User: How does a nanobody grip a mostly helical surface where greasy side chains lie among charged ones? The target is an IS110-like transposase N-terminal domain-containing protein from Bacillota.

Target sequence: MEILIERCCGLDVHKKSITACIITPKGKEIRSFETLTRRLVDLVDWIKSERCSHVAMESTGDYWKPIYNLLELEDVKPIVVNAQHIKAVPGEKRM

Starting nanobody: QVQLVESGGGLVRPGGSLRLSCAASGSSIDLVYMGWYRQAPGKQRELVARISLNGRPKYADSVKGRFTISRDNAKNAVYLQMNSLKPEDTAVYYCNAIEVLYGPVEYWGQGTQVTVSS

Computed backbone of the complex, before any changes:
């Protein structure tokens, strides 16, 4: 539904990398980021610069937590899809 | 365990300047944010300025244009240049740092007093 979600980001989170796809009215862009602190900050900066209203992520294990926590600190509320720790996720985002 | 050591506070007249410094020691973990909060008597602690690992700053509206935050990632240090100081800037200033890789952890300094008075 393009009218409701004009700017969104999908994250495919792995142990050593995150593949990010941002979709806006102007198109689709894909970038890959290493799971190093500076690269995670780069990813968040990109998401914010594109003014994404929605961020969804998919991950195995707990690899999603560092980028999730960083996004919340930037007032971006991500949704974890296929999370293996559903009960822990809501409680942990309340720093 | 990260420890934050602040310096640079003091007494200054209105219109003057001070430079606060804060160094993080202990851990080699990159701190995604470093910054400063302040608390005046009878008021809640409030964000003054925060700077990301990539150098992107955020300022409280009340200090924007007068204060400049910077960081030196090689030293794990953050600095707050405070210009055009006003009596309402009087507060205890606390260094703050955040890491996210091993869970979200905030670190706080013990605070340094800044007093702006005639």
């Amino acid at each position: 539904m393009e009218i409701l979600i004009e700017r969104c980001c999908g994250l495919d989170v792995h142990k050593k990398s995150i593949t990010a796809c941002i979709i806006t009215p102007k198109g689709k862009e894909i970038r890959s980021f290493e799971t190093l602190t500076r690269r995670l900050v780069d990813l968040v900066d990109w998401i914010k610069s594109e003014r994404c209203s929605h961020v969804a992520m998919e991950s195995t294990g707990d690899y999603w937590k560092p980028i999730y926590n960083l996004l919340e600190l930037e007032d971006v509320k991500p949704i974890v899809v296929n999370a293996q720790h559903i009960k822990a996720v809501p409680g942990e985002k309340r720093m | 365990q990260v420890q934050l050591v602040e310096s640079g506070g003091g007494l200054v007249r209105p219109g003057g300047s001070l430079r606060l410094s804060c160094a993080a020691s202990g851990s080699s973990i990159d701190l995604v944010y470093m910054g400063w909060y302040r608390q005046a008597p009878g008021k809640q602690r409030e964000l003054v300025a925060r700077i990301s690992l990539n150098g992107r700053p955020k300022y409280a509206d009340s200090v924007k244009g007068r204060f400049t935050i910077s960081r030196d990632n090689a030293k794990n240090a953050v600095y707050l240049q405070m210009n055009s100081l006003k009596p309402e800037d009087t507060a205890v200033y606390y260094c703050n740092a955040i890491e996210v890789l091993y869970g979200p952890v905030e670190y706080w300094g013990q605070g340094t007093q800044v007093t702006v008075s005639s």

Reply: It has to cover the hydrophobic groups while compensating any polar groups that lose their water. The structures and binding effects discussed here are computed, not measured. Numbering runs sequentially along each chain, with no antibody scheme. Each candidate is compared with the template, the best design so far.

User: In the binder's CDR2, N54 hydrogen-bonds to target R38, D42 and D45 and lies against V41. Where does N54W stand relative to the starting template?

Reply: Far behind in predicted binding. No reliable pose emerges, but a bulky indole probably cannot replace a small amide among three charged partners.

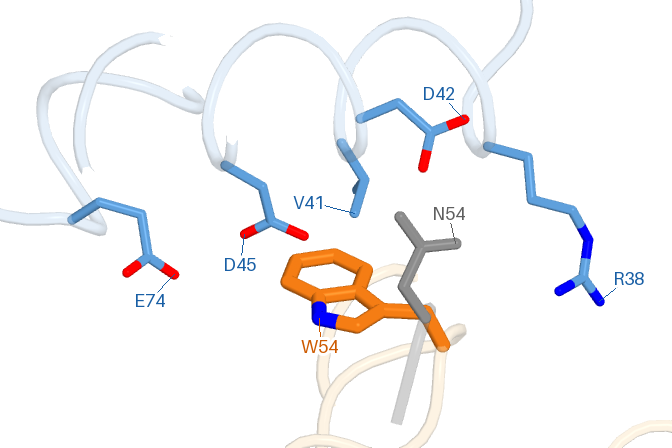
N54W near target R38, V41, D42, D45 and E74, with the old side chain gray, the new one orange and target residues blue. Only one of the repeated predictions is pictured each time, with dashes for its possible hydrogen bonds; a bond that most other predictions lack is treated as absent in the text.

User: Nearby, binder S52 only grazes target V41. How does S52P compare in affinity?

Reply: It is predicted to fall short of the template, and its placement is uncertain. Proline removes a backbone NH and may distort CDR2.

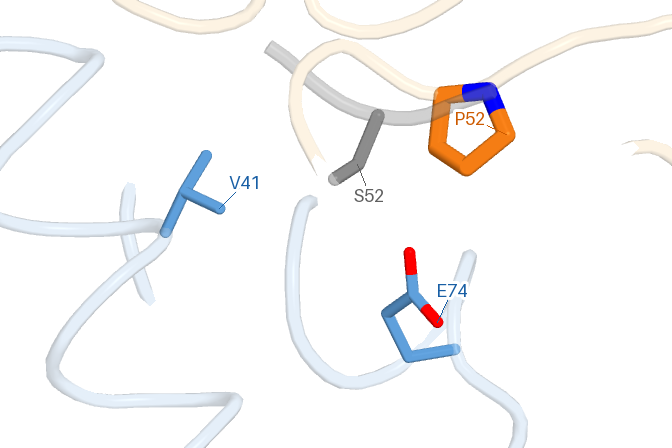
S52P near target V41 and E74.

User: Binder L53 rests on target R38. Does binding survive L53F together with S52G, which removes the serine grazing V41?

Reply: No, predicted binding weakens greatly, with no dependable pose. Glycine may loosen the loop or phenylalanine may crowd it, and the two cannot be separated.

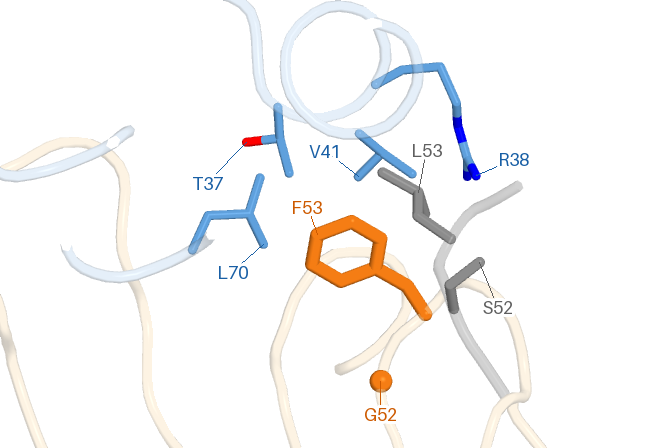
S52G and L53F near target T37, R38, V41 and L70.

User: In CDR1, binder V32 sits against target V41 and L70. How is binding affected by V32P?

Reply: Positively, in the prediction, so this becomes the template. P32 keeps L70 and trades V41 for T37. Its ring may suit the local loop shape, though the contacts show no obvious gain.

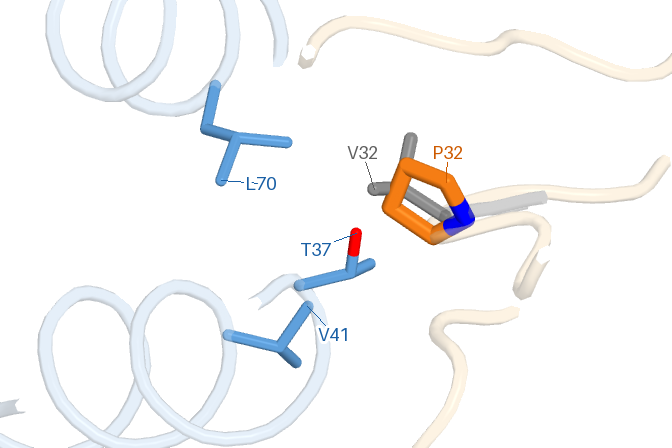
V32P near target T37, V41 and L70.

User: Binder Y33 lies across target L70, L73 and E74, hydrogen-bonding to E74. Where does Y33V stand?

Reply: About level in predicted binding, so the template stays. V33 touches only L73, and binder V100 loses target N69. The contacts do not explain why these losses cost so little.

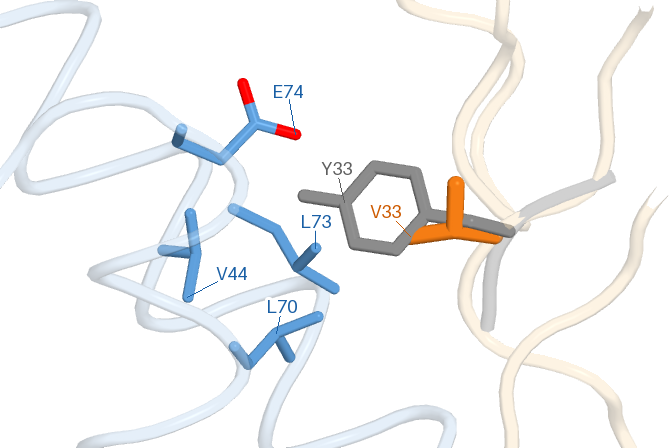
Y33V near target V44, L70, L73 and E74.

User: Binder S52 now brushes target V41 and D45. How does S52N compare?

Reply: It outperforms the template in predicted affinity and is carried forward. N52 settles against V41, which binder N54 releases, and hydrogen-bonds to D45. The longer, neutral side chain probably reaches a carboxylate that serine could not engage well.

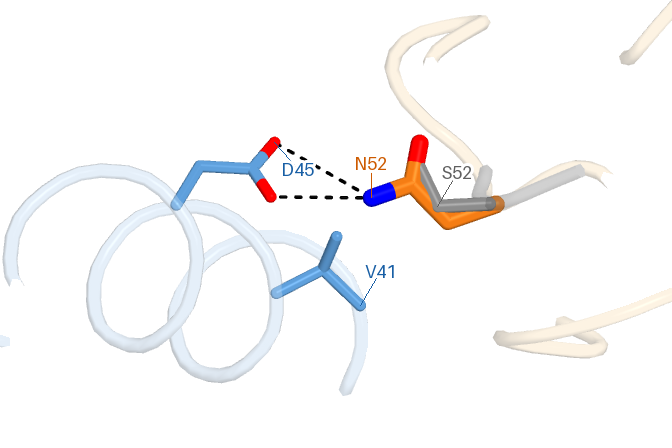
S52N near target V41 and D45.

User: In CDR3, binder Y102 has no lasting contact with the target. Does binding survive Y102F intact?

Reply: Yes, essentially intact in the prediction, and the template is unchanged. F102 also finds no steady partner, so the hydroxyl probably had little to contribute.

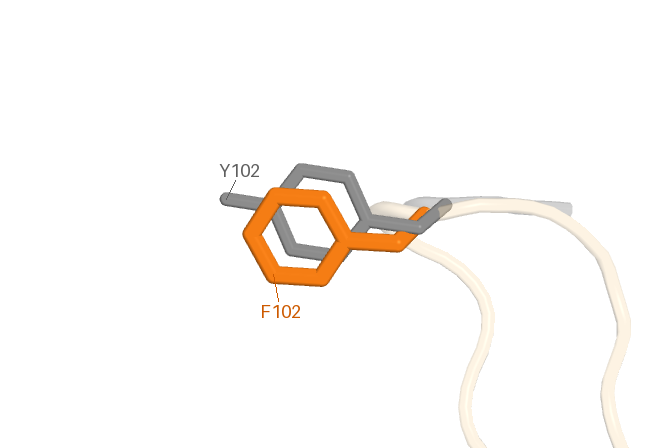
Y102F, with no target residue close enough to draw.

User: Binder L53 covers target T37, R38 and V41, while binder R56 forms salt bridges with D45 and E74. How is binding affected by L53F with R56D?

Reply: Very negatively, as modelled. F53 loses T37. D56 pairs with target K48, but both earlier bridges vanish and its negative charge sits near D45. Charge reversal is a plausible cause, although the phenylalanine may share the blame.

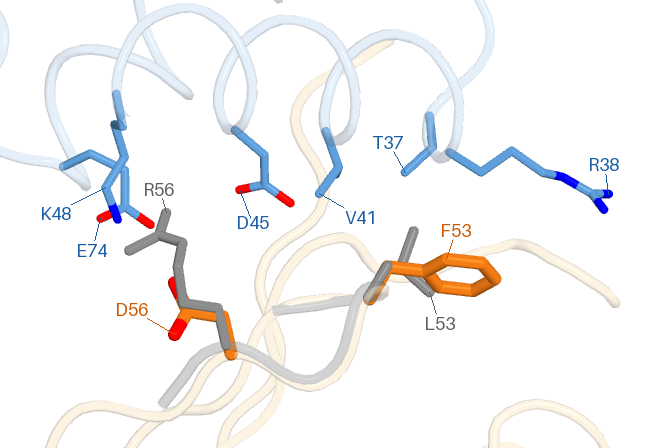
L53F and R56D near target T37, R38, V41, D45, K48 and E74.

User: Back at binder Y33, with its ring on target L70, L73 and E74 and its hydrogen bond to E74, where does Y33F stand?

Reply: Level with the template in predicted binding, and it is not adopted. The ring keeps all three neighbors without the hydrogen bond, and binder R56 now lies near the similarly charged target K48. As with valine, that bond appears dispensable.

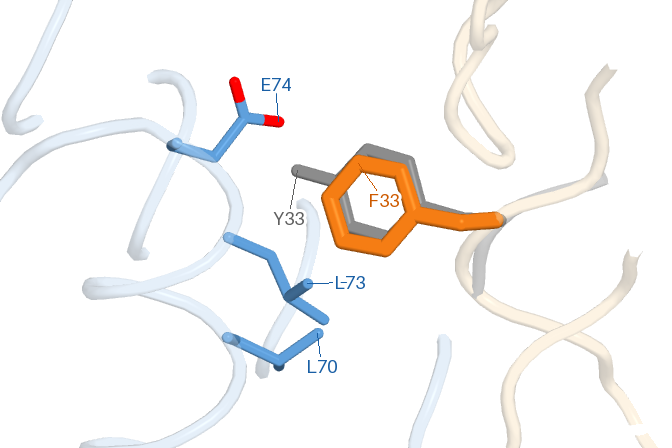
Y33F near target L70, L73 and E74.

User: Binder P32 touches target T37 and L70. How does the reversion P32V compare?

Reply: It closely matches the template in predicted affinity, although V32 holds no steady contact. Proline stays, but its earlier advantage is not evident with N52 present, so that benefit may depend on context.

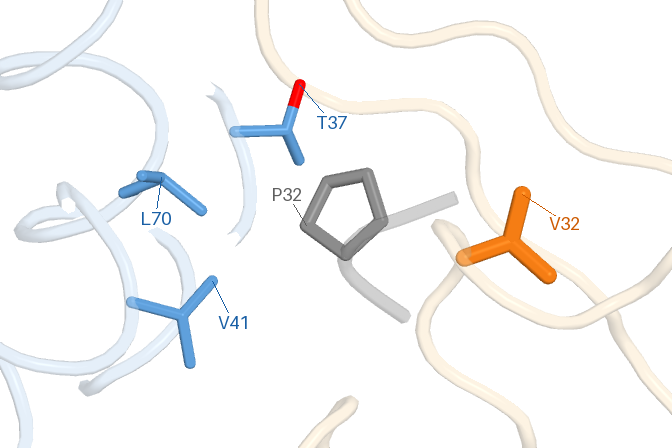
P32V near target T37, V41 and L70.

User: Binder N54 hydrogen-bonds to target R38, D42 and D45, and Y33 still meets L70, L73 and E74. Does binding survive Y33F with N54T?

Reply: No, it is predicted to weaken. T54 keeps only the D45 bond and takes over V41 from binder N52. F33 again loses the E74 bond, with binder R56 near target K48. Since Y33F alone makes little difference, N54T is the likelier cause, perhaps because a hydroxyl serves fewer partners than an amide.

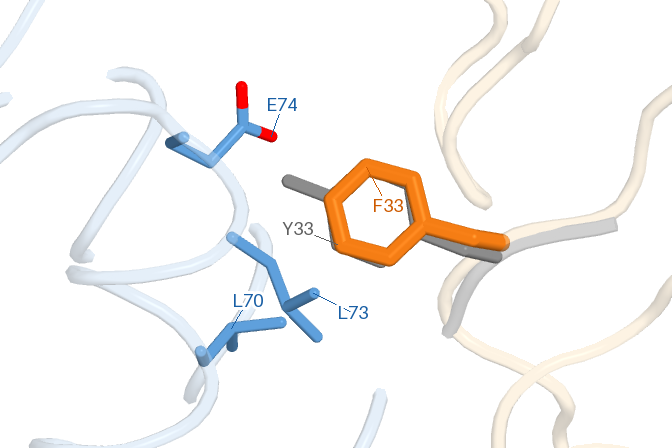
Y33F near target L70, L73 and E74.

User: In CDR3, binder L101 leans on target P66, and binder P104 on N69. How is binding affected by L101D with P104T?

Reply: Positively, by prediction, and both substitutions enter the template. D101 makes a backbone hydrogen bond with N69, which T104 only skims. Binder Y102 gains target D62, K65 and P66, while Y33 loses L70. The loop seems to resettle and bring its aromatic ring into use, but neither substitution can be credited alone.

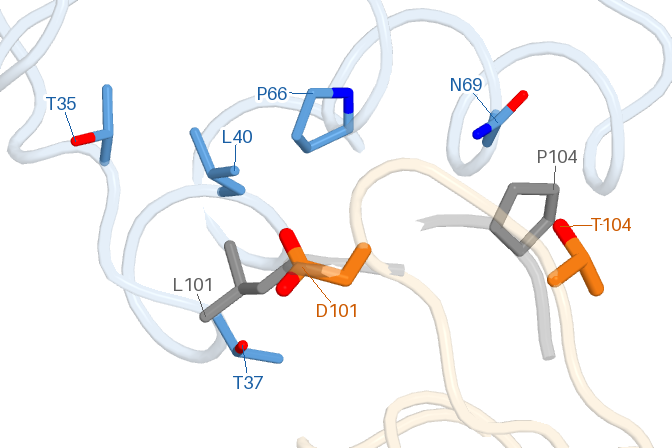
L101D and P104T near target T35, T37, L40, P66 and N69.

User: Binder Y102 now nestles against target D62, Y63, K65 and P66, with a backbone hydrogen bond to N69. Where does Y102F stand this time?

Reply: Level in predicted binding, so tyrosine stays. F102 retains all those contacts, suggesting that the ring and backbone matter more than the hydroxyl.

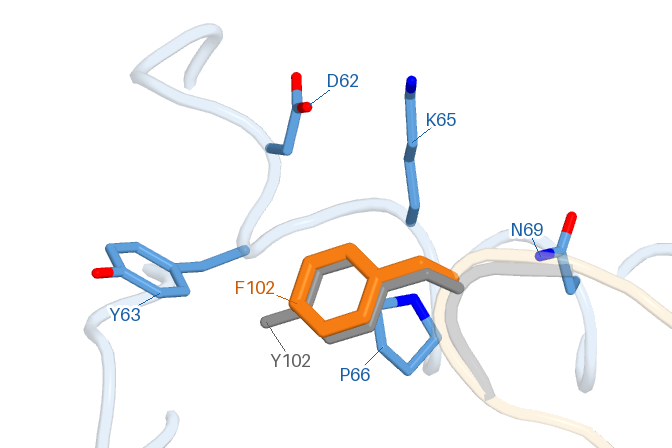
Y102F near target D62, Y63, K65, P66 and N69.

User: Binder I29, in CDR1, has no consistent target partner. How does I29G compare?

Reply: Its predicted affinity matches the template's, and it is not kept. Glycine has no steady contact either, so this side chain probably lies outside the interface.

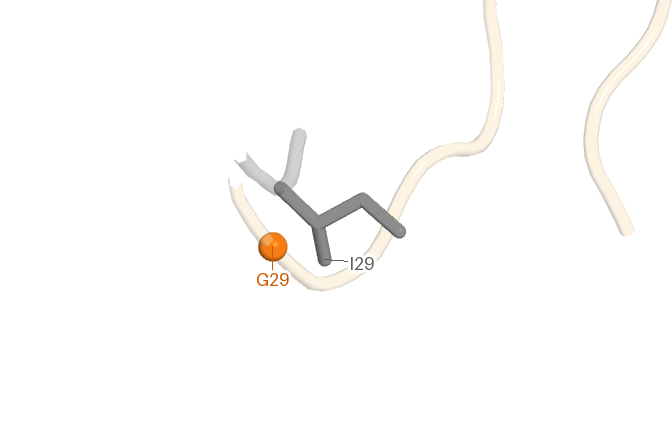
I29G, with no target residue close enough to draw.

User: Binder T104 just reaches target N69. Does binding survive T104N intact?

Reply: Yes, predicted binding is about the same, and threonine remains. N104 only brushes N69 and L73, suggesting a peripheral position that accepts either small polar residue.

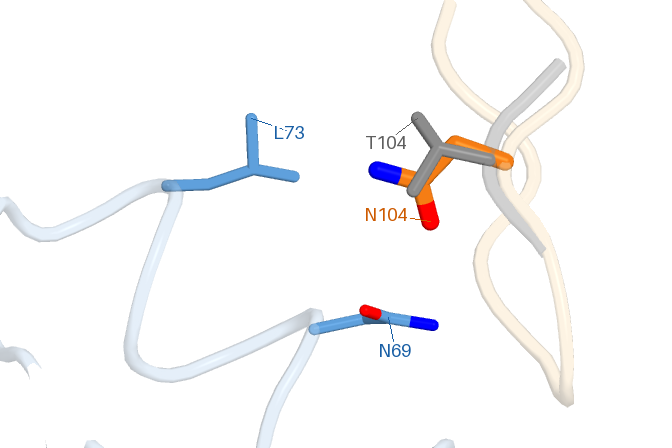
T104N near target N69 and L73.

User: Binder L53 contacts target R38 and V41, and binder G103 lightly touches N69. How is binding affected by L53F with G103P?

Reply: Very negatively, in the model. F53 loses V41, and P103 has no steady partner. Target N69 also loses its contact with binder V100 and its backbone bond with Y102. Proline may force CDR3 out of shape. However, every candidate containing L53F fares much worse, always alongside another substitution, so phenylalanine remains a suspect too.

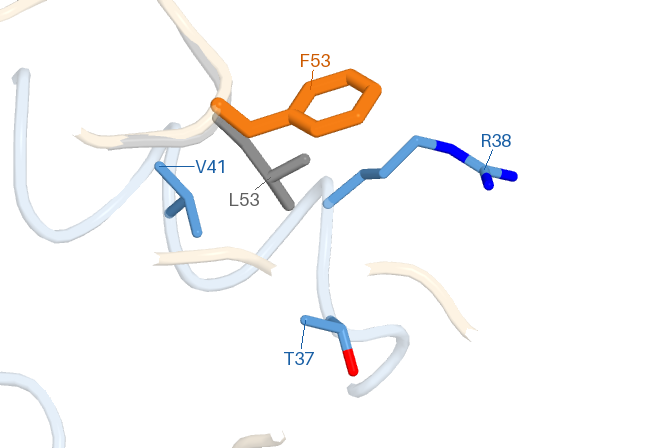
L53F near target T37, R38 and V41.

User: Binder D30 rests on target T37, while N52 touches V41 and hydrogen-bonds to D45. Where does D30E with N52E stand?

Reply: Far behind the template in predicted binding. E30 keeps T37 and adds a salt bridge to R38, and binder L53 gains T37. But E52 puts negative charge near target D45 and E74, and two bridges disappear: binder R56 to E74, and binder K58 to target D75. Repulsion from E52 probably outweighs the gains, though it is not tested alone.

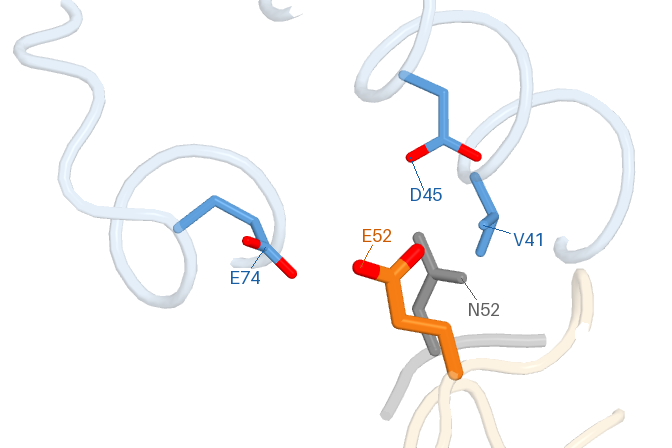
N52E near target V41, D45 and E74.

User: Which design is best overall, and what does this target want from a binder?

Reply: The best carries V32P, S52N, L101D and P104T. It is predicted to bind far better than the starting nanobody, with a confidently modelled interface.

Final sequence: QVQLVESGGGLVRPGGSLRLSCAASGSSIDLPYMGWYRQAPGKQRELVARINLNGRPKYADSVKGRFTISRDNAKNAVYLQMNSLKPEDTAVYYCNAIEVDYGTVEYWGQGTQVTVSS

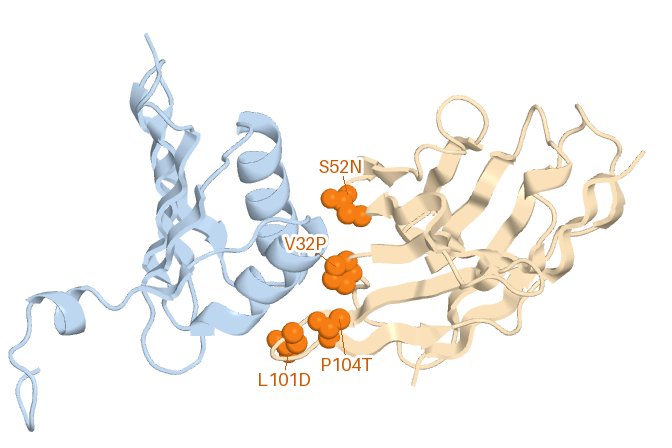
The final complex, with the target pale blue, the binder pale orange and side chains that differ from the start as orange spheres.

In CDR2, the predictions favor neutral amides backed by positive charge. Binder N52 bonds to target D45, and N54 to D42 and D45. Binder R56 bridges D45 and E74, K58 pairs with D75, and L53 covers R38 and V41.

In CDR1, binder P32 lies on target T37 and L70, and Y33 on L73 and E74, though valine is tolerated at either position. In CDR3, the predictions favor D101 and T104 as a pair, with either tyrosine or phenylalanine at 102 against target D62, Y63, K65 and P66. Backbone bonds tie this loop to N69, while binder I98 and V100 cover target L73 and L70.

The predictions argue against proline at binder position 52 and tryptophan or threonine at 54. On evidence from paired substitutions only, they also disfavor glycine at 52, phenylalanine at 53, proline at 103, and acidic side chains at 52 or 56, which face the target's own carboxylates.